# Shaping an antibody against a putative pre-16S rRNA nuclease

A phenylalanine sits in a loop of our target, with side chains from the antibody's heavy chain gathered around its ring. The target is a putative pre-16S rRNA nuclease from a candidate division Zixibacteria bacterium, and the binder is an antibody Fv. All structures and binding effects here are computed, so experiments might tell a different story.

Target sequence: MLTVLMLHMANGLRIYLRMRIMAIDFGTKKIGLAFTDPTLSFVSRTLTLRVKSEKEAAQKAVEFVSSEDVHKIILGYPLNDDGTKSEMTHRVEDFRKRLEQLVDIEIEYSDERYTSEEAEKYLHQMGKSIKGNKNRIDAISAALILNDYLGEQRR

Starting antibody: VH: EVQLLESGGGLVQPGGSLRLSCAASGFTFIDYLDSWVRQAPGKGLEWVSAIIVLSGYTYYADSVKGRFTISRDNSKNTLYLQMNSLRAEDTAVYYCVKVRGKIGGILGDYEESWGRGTTVTVSS VL: QSVLTQPPSVSEAPGQRVTIACSGSSSNIEGGFVSWYQQLPGKAPTLLIYYNDERASGVSDRFSGSKSGTSASLAISGLQSEDEADYYCAARVSKSPYEVFGGGTKVTVL

This is the structural model for those sequences.
Amino acid sequence: MLTVLMLHMANGLRIYLRMRIMAIDFGTKKIGLAFTDPTLSFVSRTLTLRVKSEKEAAQKAVEFVSSEDVHKIILGYPLNDDGTKSEMTHRVEDFRKRLEQLVDIEIEYSDERYTSEEAEKYLHQMGKSIKGNKNRIDAISAALILNDYLGEQRR
Amino acid sequence: EVQLLESGGGLVQPGGSLRLSCAASGFTFIDYLDSWVRQAPGKGLEWVSAIIVLSGYTYYADSVKGRFTISRDNSKNTLYLQMNSLRAEDTAVYYCVKVRGKIGGILGDYEESWGRGTTVTVSS
Amino acid sequence: QSVLTQPPSVSEAPGQRVTIACSGSSSNIEGGFVSWYQQLPGKAPTLLIYYNDERASGVSDRFSGSKSGTSASLAISGLQSEDEADYYCAARVSKSPYEVFGGGTKVTVL
Repeated sequence: MLTVLMLHMANGLRIYLRMRIMAIDFGTKKIGLAFTDPTLSFVSRTLTLRVKSEKEAAQKAVEFVSSEDVHKIILGYPLNDDGTKSEMTHRVEDFRKRLEQLVDIEIEYSDERYTSEEAEKYLHQMGKSIKGNKNRIDAISAALILNDYLGEQRR
Repeated sequence: EVQLLESGGGLVQPGGSLRLSCAASGFTFIDYLDSWVRQAPGKGLEWVSAIIVLSGYTYYADSVKGRFTISRDNSKNTLYLQMNSLRAEDTAVYYCVKVRGKIGGILGDYEESWGRGTTVTVSS
Repeated sequence: QSVLTQPPSVSEAPGQRVTIACSGSSSNIEGGFVSWYQQLPGKAPTLLIYYNDERASGVSDRFSGSKSGTSASLAISGLQSEDEADYYCAARVSKSPYEVFGGGTKVTVL
């Protein structure tokens, strides 16, 4: 497995591997997921998963790593506005440790302090009420996290 | 069910301008990538321009750079193509193309929708 | 003047299999991802295949895509009269929504 994967990476992006990047907006009751297209050009898919535990969240996220050929995870890092850690920051750190026990792929934090506000702003710009669309905030937030990452790679 | 309807085509003289619009109907939650693709009479398809919806980054074919501007109005869910300094070779049917997703949908539901096209004719 | 090369036309009898070749380069087909479109007479194109070999929603399993090196192929099995159309390949290259198209292939059912 590793040797075959290393050969594919050494020979460039071979046509037999779809190399997606997945972003996760972790939450205690729901997680938002977003995925790039295989060319890493844009966010092409999102979803929200309801979860009962951090263990379930990790198990479900890992299923997508395998099924969608995910080679890197961007994990939202929910600092307080002043840059200090919150209780949710610590939960995300524990969640990362669970992911690392289940997969051997790169996990990178991304600052998400304002992604919920940006997600609400996006819904508002699209003429959608926030009240009627609260269950979509996590998916949009994951898409914003991933889109910010892709923008950094273009620079 | 999403339907895309282009408008703004017509007959224009060389050097003139037109603004194409593409209105999306139906309820979707996220547009990921919006594009314009054109087809000259009796010819094949040619990619013209794209905008990444969430970031606002824009991309253009070399043949239209500096003359065409792609944009969106998110409040109206409308895609635009401002075409300036039109030339005879810009004569084509222009299609709106959208890669879209359902917020919270099942992964694997790749959706790419094409409009019916609007005709631009650049002629003296 | 298309970037990708397709035969101008192919034809076969009903029930047979037809294959449409799409030739490109290392900078588009090999290094990117291939899509296939069907354009019925007088209609807008519709997506058949994306990401080399994935069928779009609602597309019959009679349509299949493949890619090898700098070439891609669309196969239509069990050819039917409603398959008469123009078929276009396209390739999207990494990290850009830029897309290149083939010149199109007219499929005729004899």

H: and L: mark the heavy and light chains, numbered sequentially rather than by an antibody scheme. Unprefixed residues belong to the target. Each mutant is built on, and compared with, the best design so far: the reference.

## CDR-H3 and CDR-L1

What does H:G105P do in CDR-H3?

Prediction: The modelled interface improves, and this mutant becomes the reference. Glycine grazes Thr46 and Leu47, while proline brushes Leu47 through Leu49 on the same strand. Neighboring H:Gly104 gains a backbone hydrogen bond with Thr48, so the benefit may come from how the loop is positioned.

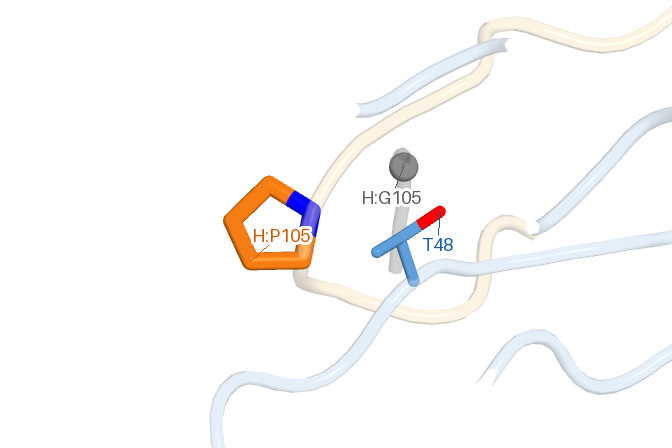
H:G105P near Thr48, with the old binder laid onto the new pose, the old residue gray, the new one orange and the target blue. The close-ups each come from a single predicted structure, whose polar contacts are dashed; the text counts only contacts that most of the models share.

How does L:F33T fare in CDR-L1?

Prediction: It is computed to be favorable and is carried forward. Threonine keeps the contacts with Pro38 and Thr39 but gives up Leu17 and Arg18. The smaller side chain may let the light chain settle against the target loop, where L:Tyr51 now meets Asp37 and the L:Val93 backbone bonds to Ser41.

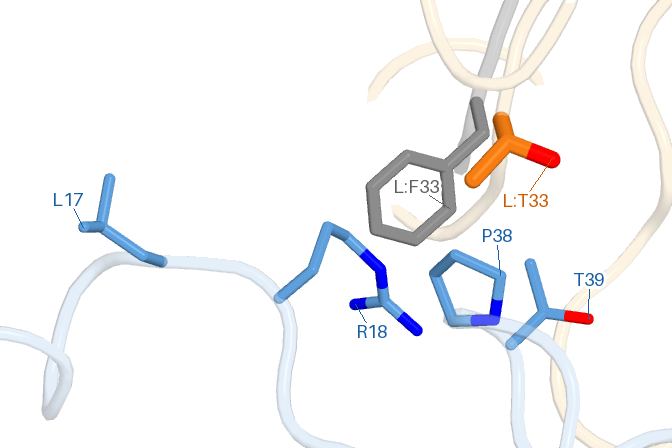
L:F33T beside Leu17, Arg18, Pro38 and Thr39.

## CDR-H1 and CDR-H3, along the Thr46 strand and nearby helix

What happens when H:I103E puts a charge in CDR-H3?

Prediction: The substitution is predicted to be harmless, and the reference stays. Isoleucine lies against Arg136, Ala139 and Ile140 on a helix. Glutamate keeps only Arg136 but forms a salt bridge with it, perhaps offsetting the lost hydrophobic contact.

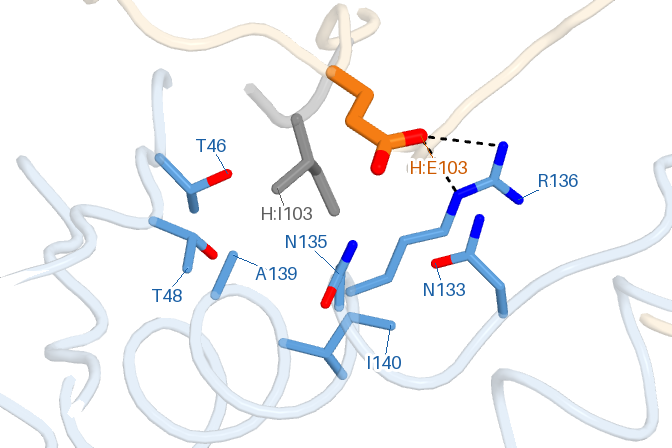
H:I103E with nearby target residues, including Arg136, Ala139 and Ile140.

What about H:Y32F/H:G104D, spanning both loops?

Prediction: The pair comes out level and is not kept. H:Phe32 still rests along Val43 through Thr46, without tyrosine's hydrogen bonds to Thr46, and H:Asp104 loses glycine's backbone bond to Thr48. The contacts do not explain why these losses cost so little.

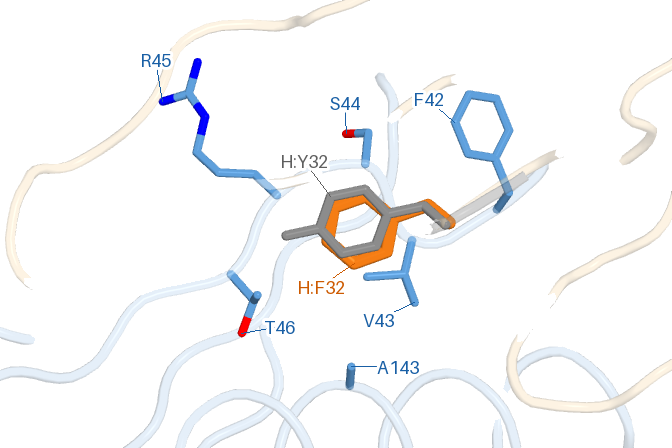
H:Y32F beside Phe42 through Thr46 and Ala143.

Does adding a hydroxyl with H:F29Y matter?

Prediction: The modelled interface is about as good as before, so the reference stands. Neither ring at this CDR-H1 position holds a steady contact with the target, which probably explains the indifference.

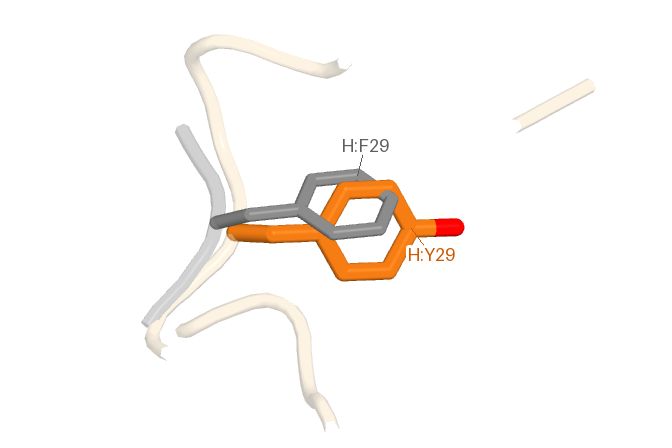
H:F29Y, with no target residue close enough to draw.

What does a large ring do in H:G104W?

Prediction: This mutant is less likely to bind, by the model, and is dropped. Tryptophan reaches Thr48 and Asn135, but the backbone bond to Thr48 disappears and H:Ile103 leaves Ile140. Its bulk may push the loop out of position.

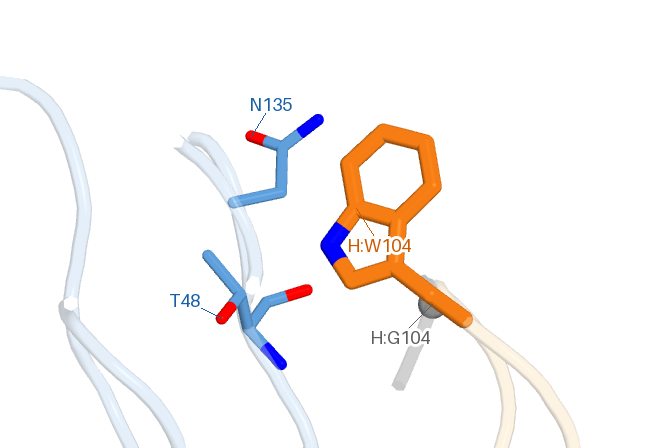
H:G104W next to Thr48 and Asn135.

How does H:F29Y/H:Y32F behave within CDR-H1?

Prediction: It is computed to be neutral and is not adopted. H:Tyr29 now just reaches Lys128, while H:Phe32 again loses the Thr46 hydrogen bonds and keeps its packing. The ring at H:32 seems to matter more than the hydroxyl.

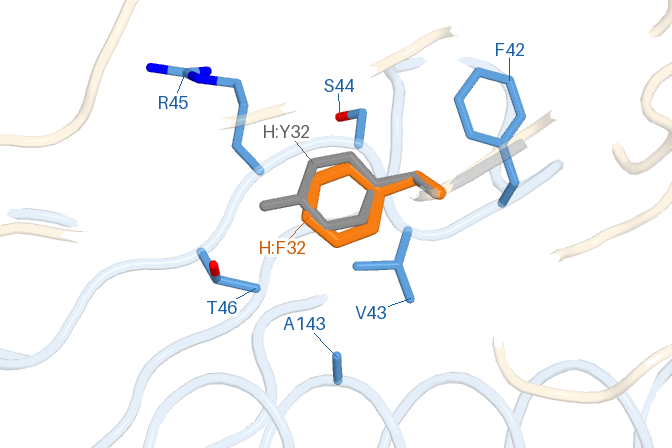
H:Y32F in this pair, with Phe42 through Thr46 and Ala143.

What follows from H:P105F?

Prediction: The mutant ties with the reference, so proline stays. Phenylalanine replaces light contact along the strand with packing against Thr48, Arg50 and Asn135. Proline's rigidity is apparently not the only way to make this position work.

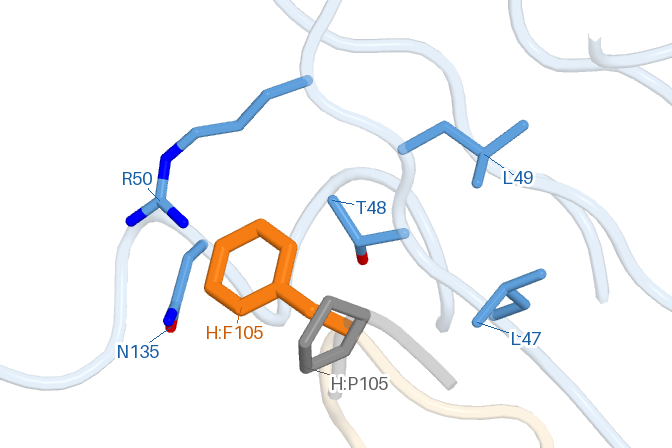
H:P105F among Leu47, Thr48, Leu49, Arg50 and Asn135.

And a small side chain, with H:G104S?

Prediction: It is predicted to be harmless, leaving the reference unchanged. Serine skims Leu47 and Thr48 without glycine's backbone bond. Losing that bond is therefore unlikely to be the whole explanation for the tryptophan result.

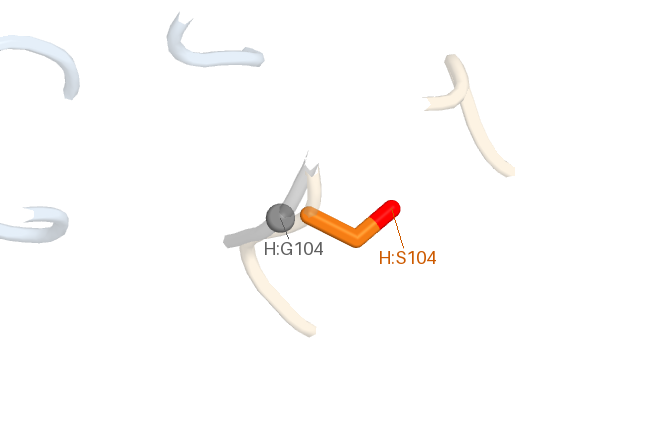
H:G104S, with no target residue within drawing distance.

What if H:Y32R exchanges the ring for a positive charge?

Prediction: The modelled interface deteriorates sharply, and tyrosine stays. Arginine still touches and hydrogen-bonds to Thr46 but abandons Val43, Ser44 and Arg45. Framework contacts with Gln125 and Met126 are also lost. A flexible, charged chain probably cannot replace the flat surface that tyrosine and phenylalanine share.

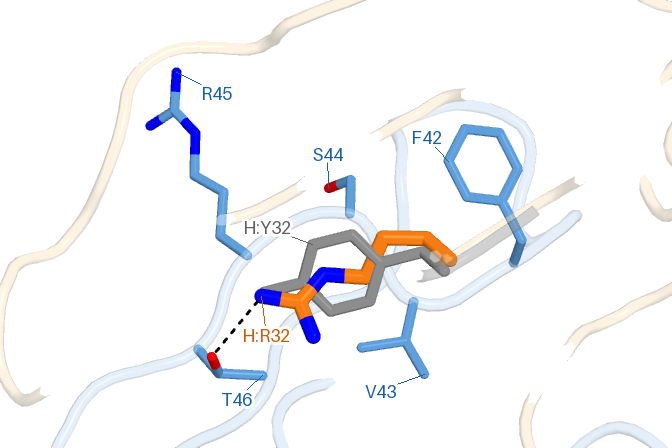
H:Y32R alongside Phe42 through Thr46.

## CDR-H2 and the light chain, around Arg154 and the Phe42 loop

What is the effect of H:Y59L/L:G32F?

Prediction: The pair is computed to be strongly unfavorable and is discarded. In the reference, H:Tyr59 of CDR-H2 lies against Arg154 and hydrogen-bonds to it, while L:Gly32 of CDR-L1 grazes Thr39. The mutant cannot be placed reliably on the target, so a lost Arg154 contact and crowding near Thr39 are only guesses.

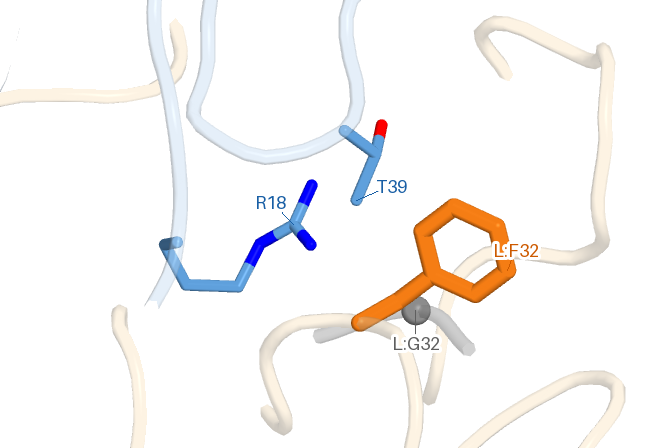
L:G32F near Arg18 and Thr39, with the mutant laid onto the earlier pose.

How about H:Y59A/L:T33W?

Prediction: It comes out far behind and is set aside. Alanine loses tyrosine's hold on Arg154, while tryptophan touches Pro38 and Thr39 as threonine does. This pair and the previous one both remove H:Tyr59, but both also add light-chain bulk, so the cause remains open.

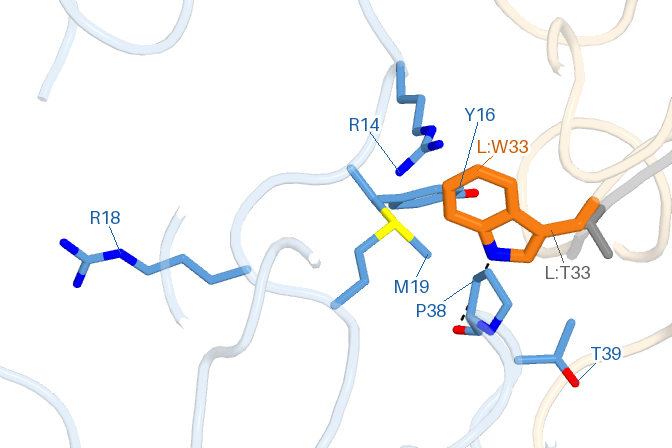
L:T33W with nearby target residues, including Arg18, Pro38 and Thr39.

What does L:R92K change in CDR-L3?

Prediction: Binding is about equally likely, by the model, and arginine stays. Lysine rests against Phe42 just as arginine does. Both are long and positively charged, a chemistry that often suits an aromatic ring.

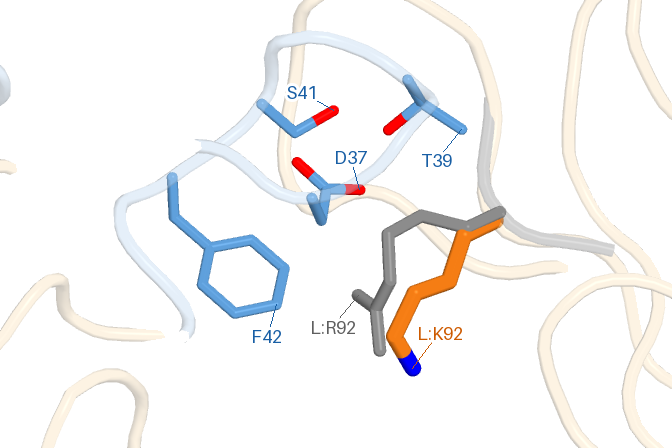
L:R92K near Asp37, Thr39, Ser41 and Phe42.

How does CDR-H2 respond to H:Y57L?

Prediction: The substitution is computed to be neutral and is not kept. Tyrosine sits against Gly151, whereas leucine only brushes Gly151 and Arg154. This ring appears to contribute little.

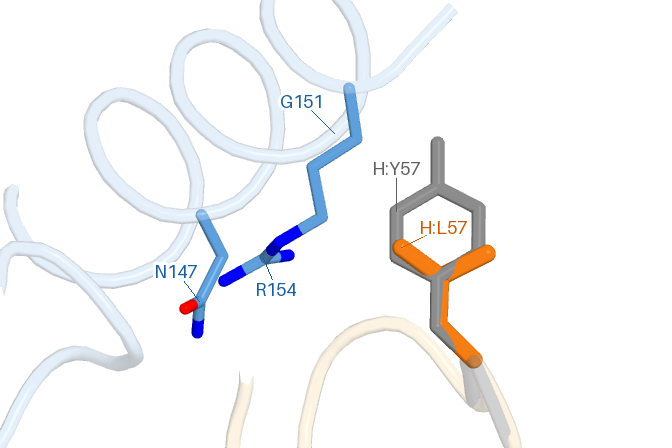
H:Y57L beside Asn147, Gly151 and Arg154.

What happens with L:R92I?

Prediction: It is predicted to be very harmful, so the reference holds. Arginine contacts Phe42, but the isoleucine mutant yields no dependable binding geometry to inspect. Since lysine is tolerated, the position may need length, positive charge or an unbranched shape.

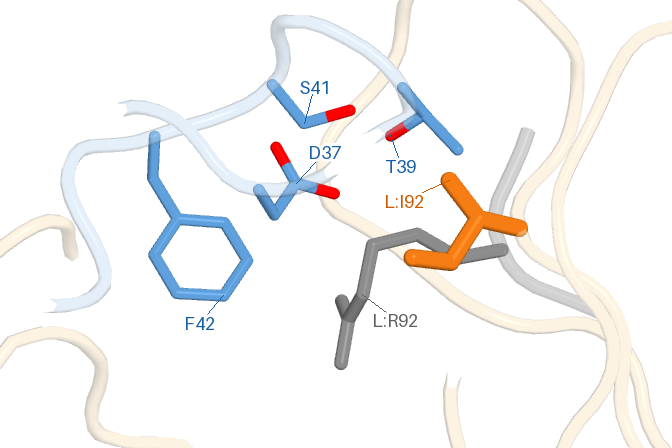
L:R92I laid onto the earlier pose, near Asp37, Thr39, Ser41 and Phe42.

Where does H:Y57E/L:S94F land?

Prediction: It comes out ahead and becomes the reference. H:Glu57 trades tyrosine's Gly151 contact for a salt bridge with Arg154. In CDR-L3, where serine only skims Thr39 and Ser41, L:Phe94 nestles against Thr39 and Leu40. Charge pairing and hydrophobic burial could each help, but neither substitution is tested alone.

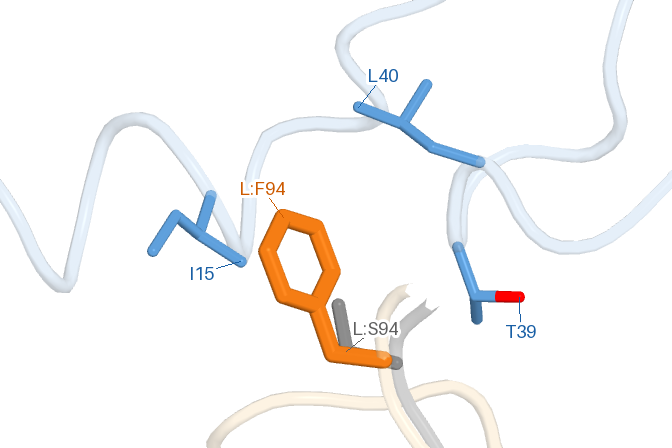
L:S94F with Ile15, Thr39 and Leu40.

## CDR-H3 at Thr48

What does H:G104D do on its own in this reference?

Prediction: It is computed to be unfavorable, and glycine stays. Aspartate makes only glancing contact with Leu47 and Thr48 and loses the backbone bond, while H:Leu54 and H:Asn74 lose some helix packing. The same substitution is neutral alongside H:Y32F in the earlier reference, so its cost may depend on the surrounding sequence.

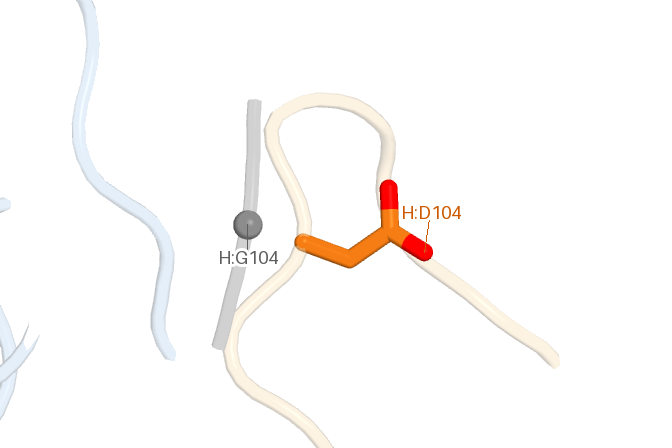
H:G104D, with no target residue near enough to show.

## The whole interface

The best design carries H:Y57E/H:G105P/L:F33T/L:S94F and comes out far ahead of the start in the prediction.

Final antibody: VH: EVQLLESGGGLVQPGGSLRLSCAASGFTFIDYLDSWVRQAPGKGLEWVSAIIVLSGETYYADSVKGRFTISRDNSKNTLYLQMNSLRAEDTAVYYCVKVRGKIGPILGDYEESWGRGTTVTVSS VL: QSVLTQPPSVSEAPGQRVTIACSGSSSNIEGGTVSWYQQLPGKAPTLLIYYNDERASGVSDRFSGSKSGTSASLAISGLQSEDEADYYCAARVFKSPYEVFGGGTKVTVL

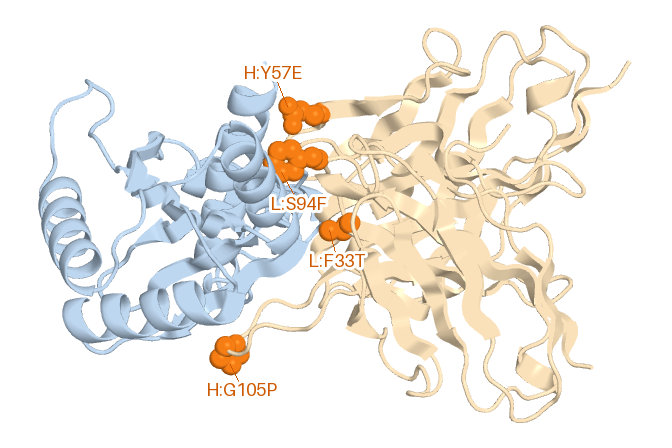
The final complex, with the target pale blue, the binder pale orange and the side chains that differ from the start as orange spheres.

Along the target's Val43 to Thr48 stretch, the predictions favor an aromatic ring at H:32, with or without a hydroxyl. They favor glycine at H:104, though serine is tolerated, and proline at H:105, with phenylalanine about as good. Beside Arg136, H:103 accepts isoleucine or glutamate.

Around the Phe42 loop, they favor arginine or lysine at L:92 and threonine over phenylalanine at L:33. Phenylalanine at L:94, against Leu40, is favored as a pair with glutamate at H:57, which joins H:Tyr59 at Arg154. Other modelled contacts, such as H:Leu107 against Phe35 and Phe64 or the framework against Gln125 and Met126, remain untested.

The predictions argue against arginine at H:32, isoleucine at L:92, tryptophan at H:104 and, at least in the final design, aspartate there too. They also disfavor removing H:Tyr59 while adding a bulky ring to CDR-L1.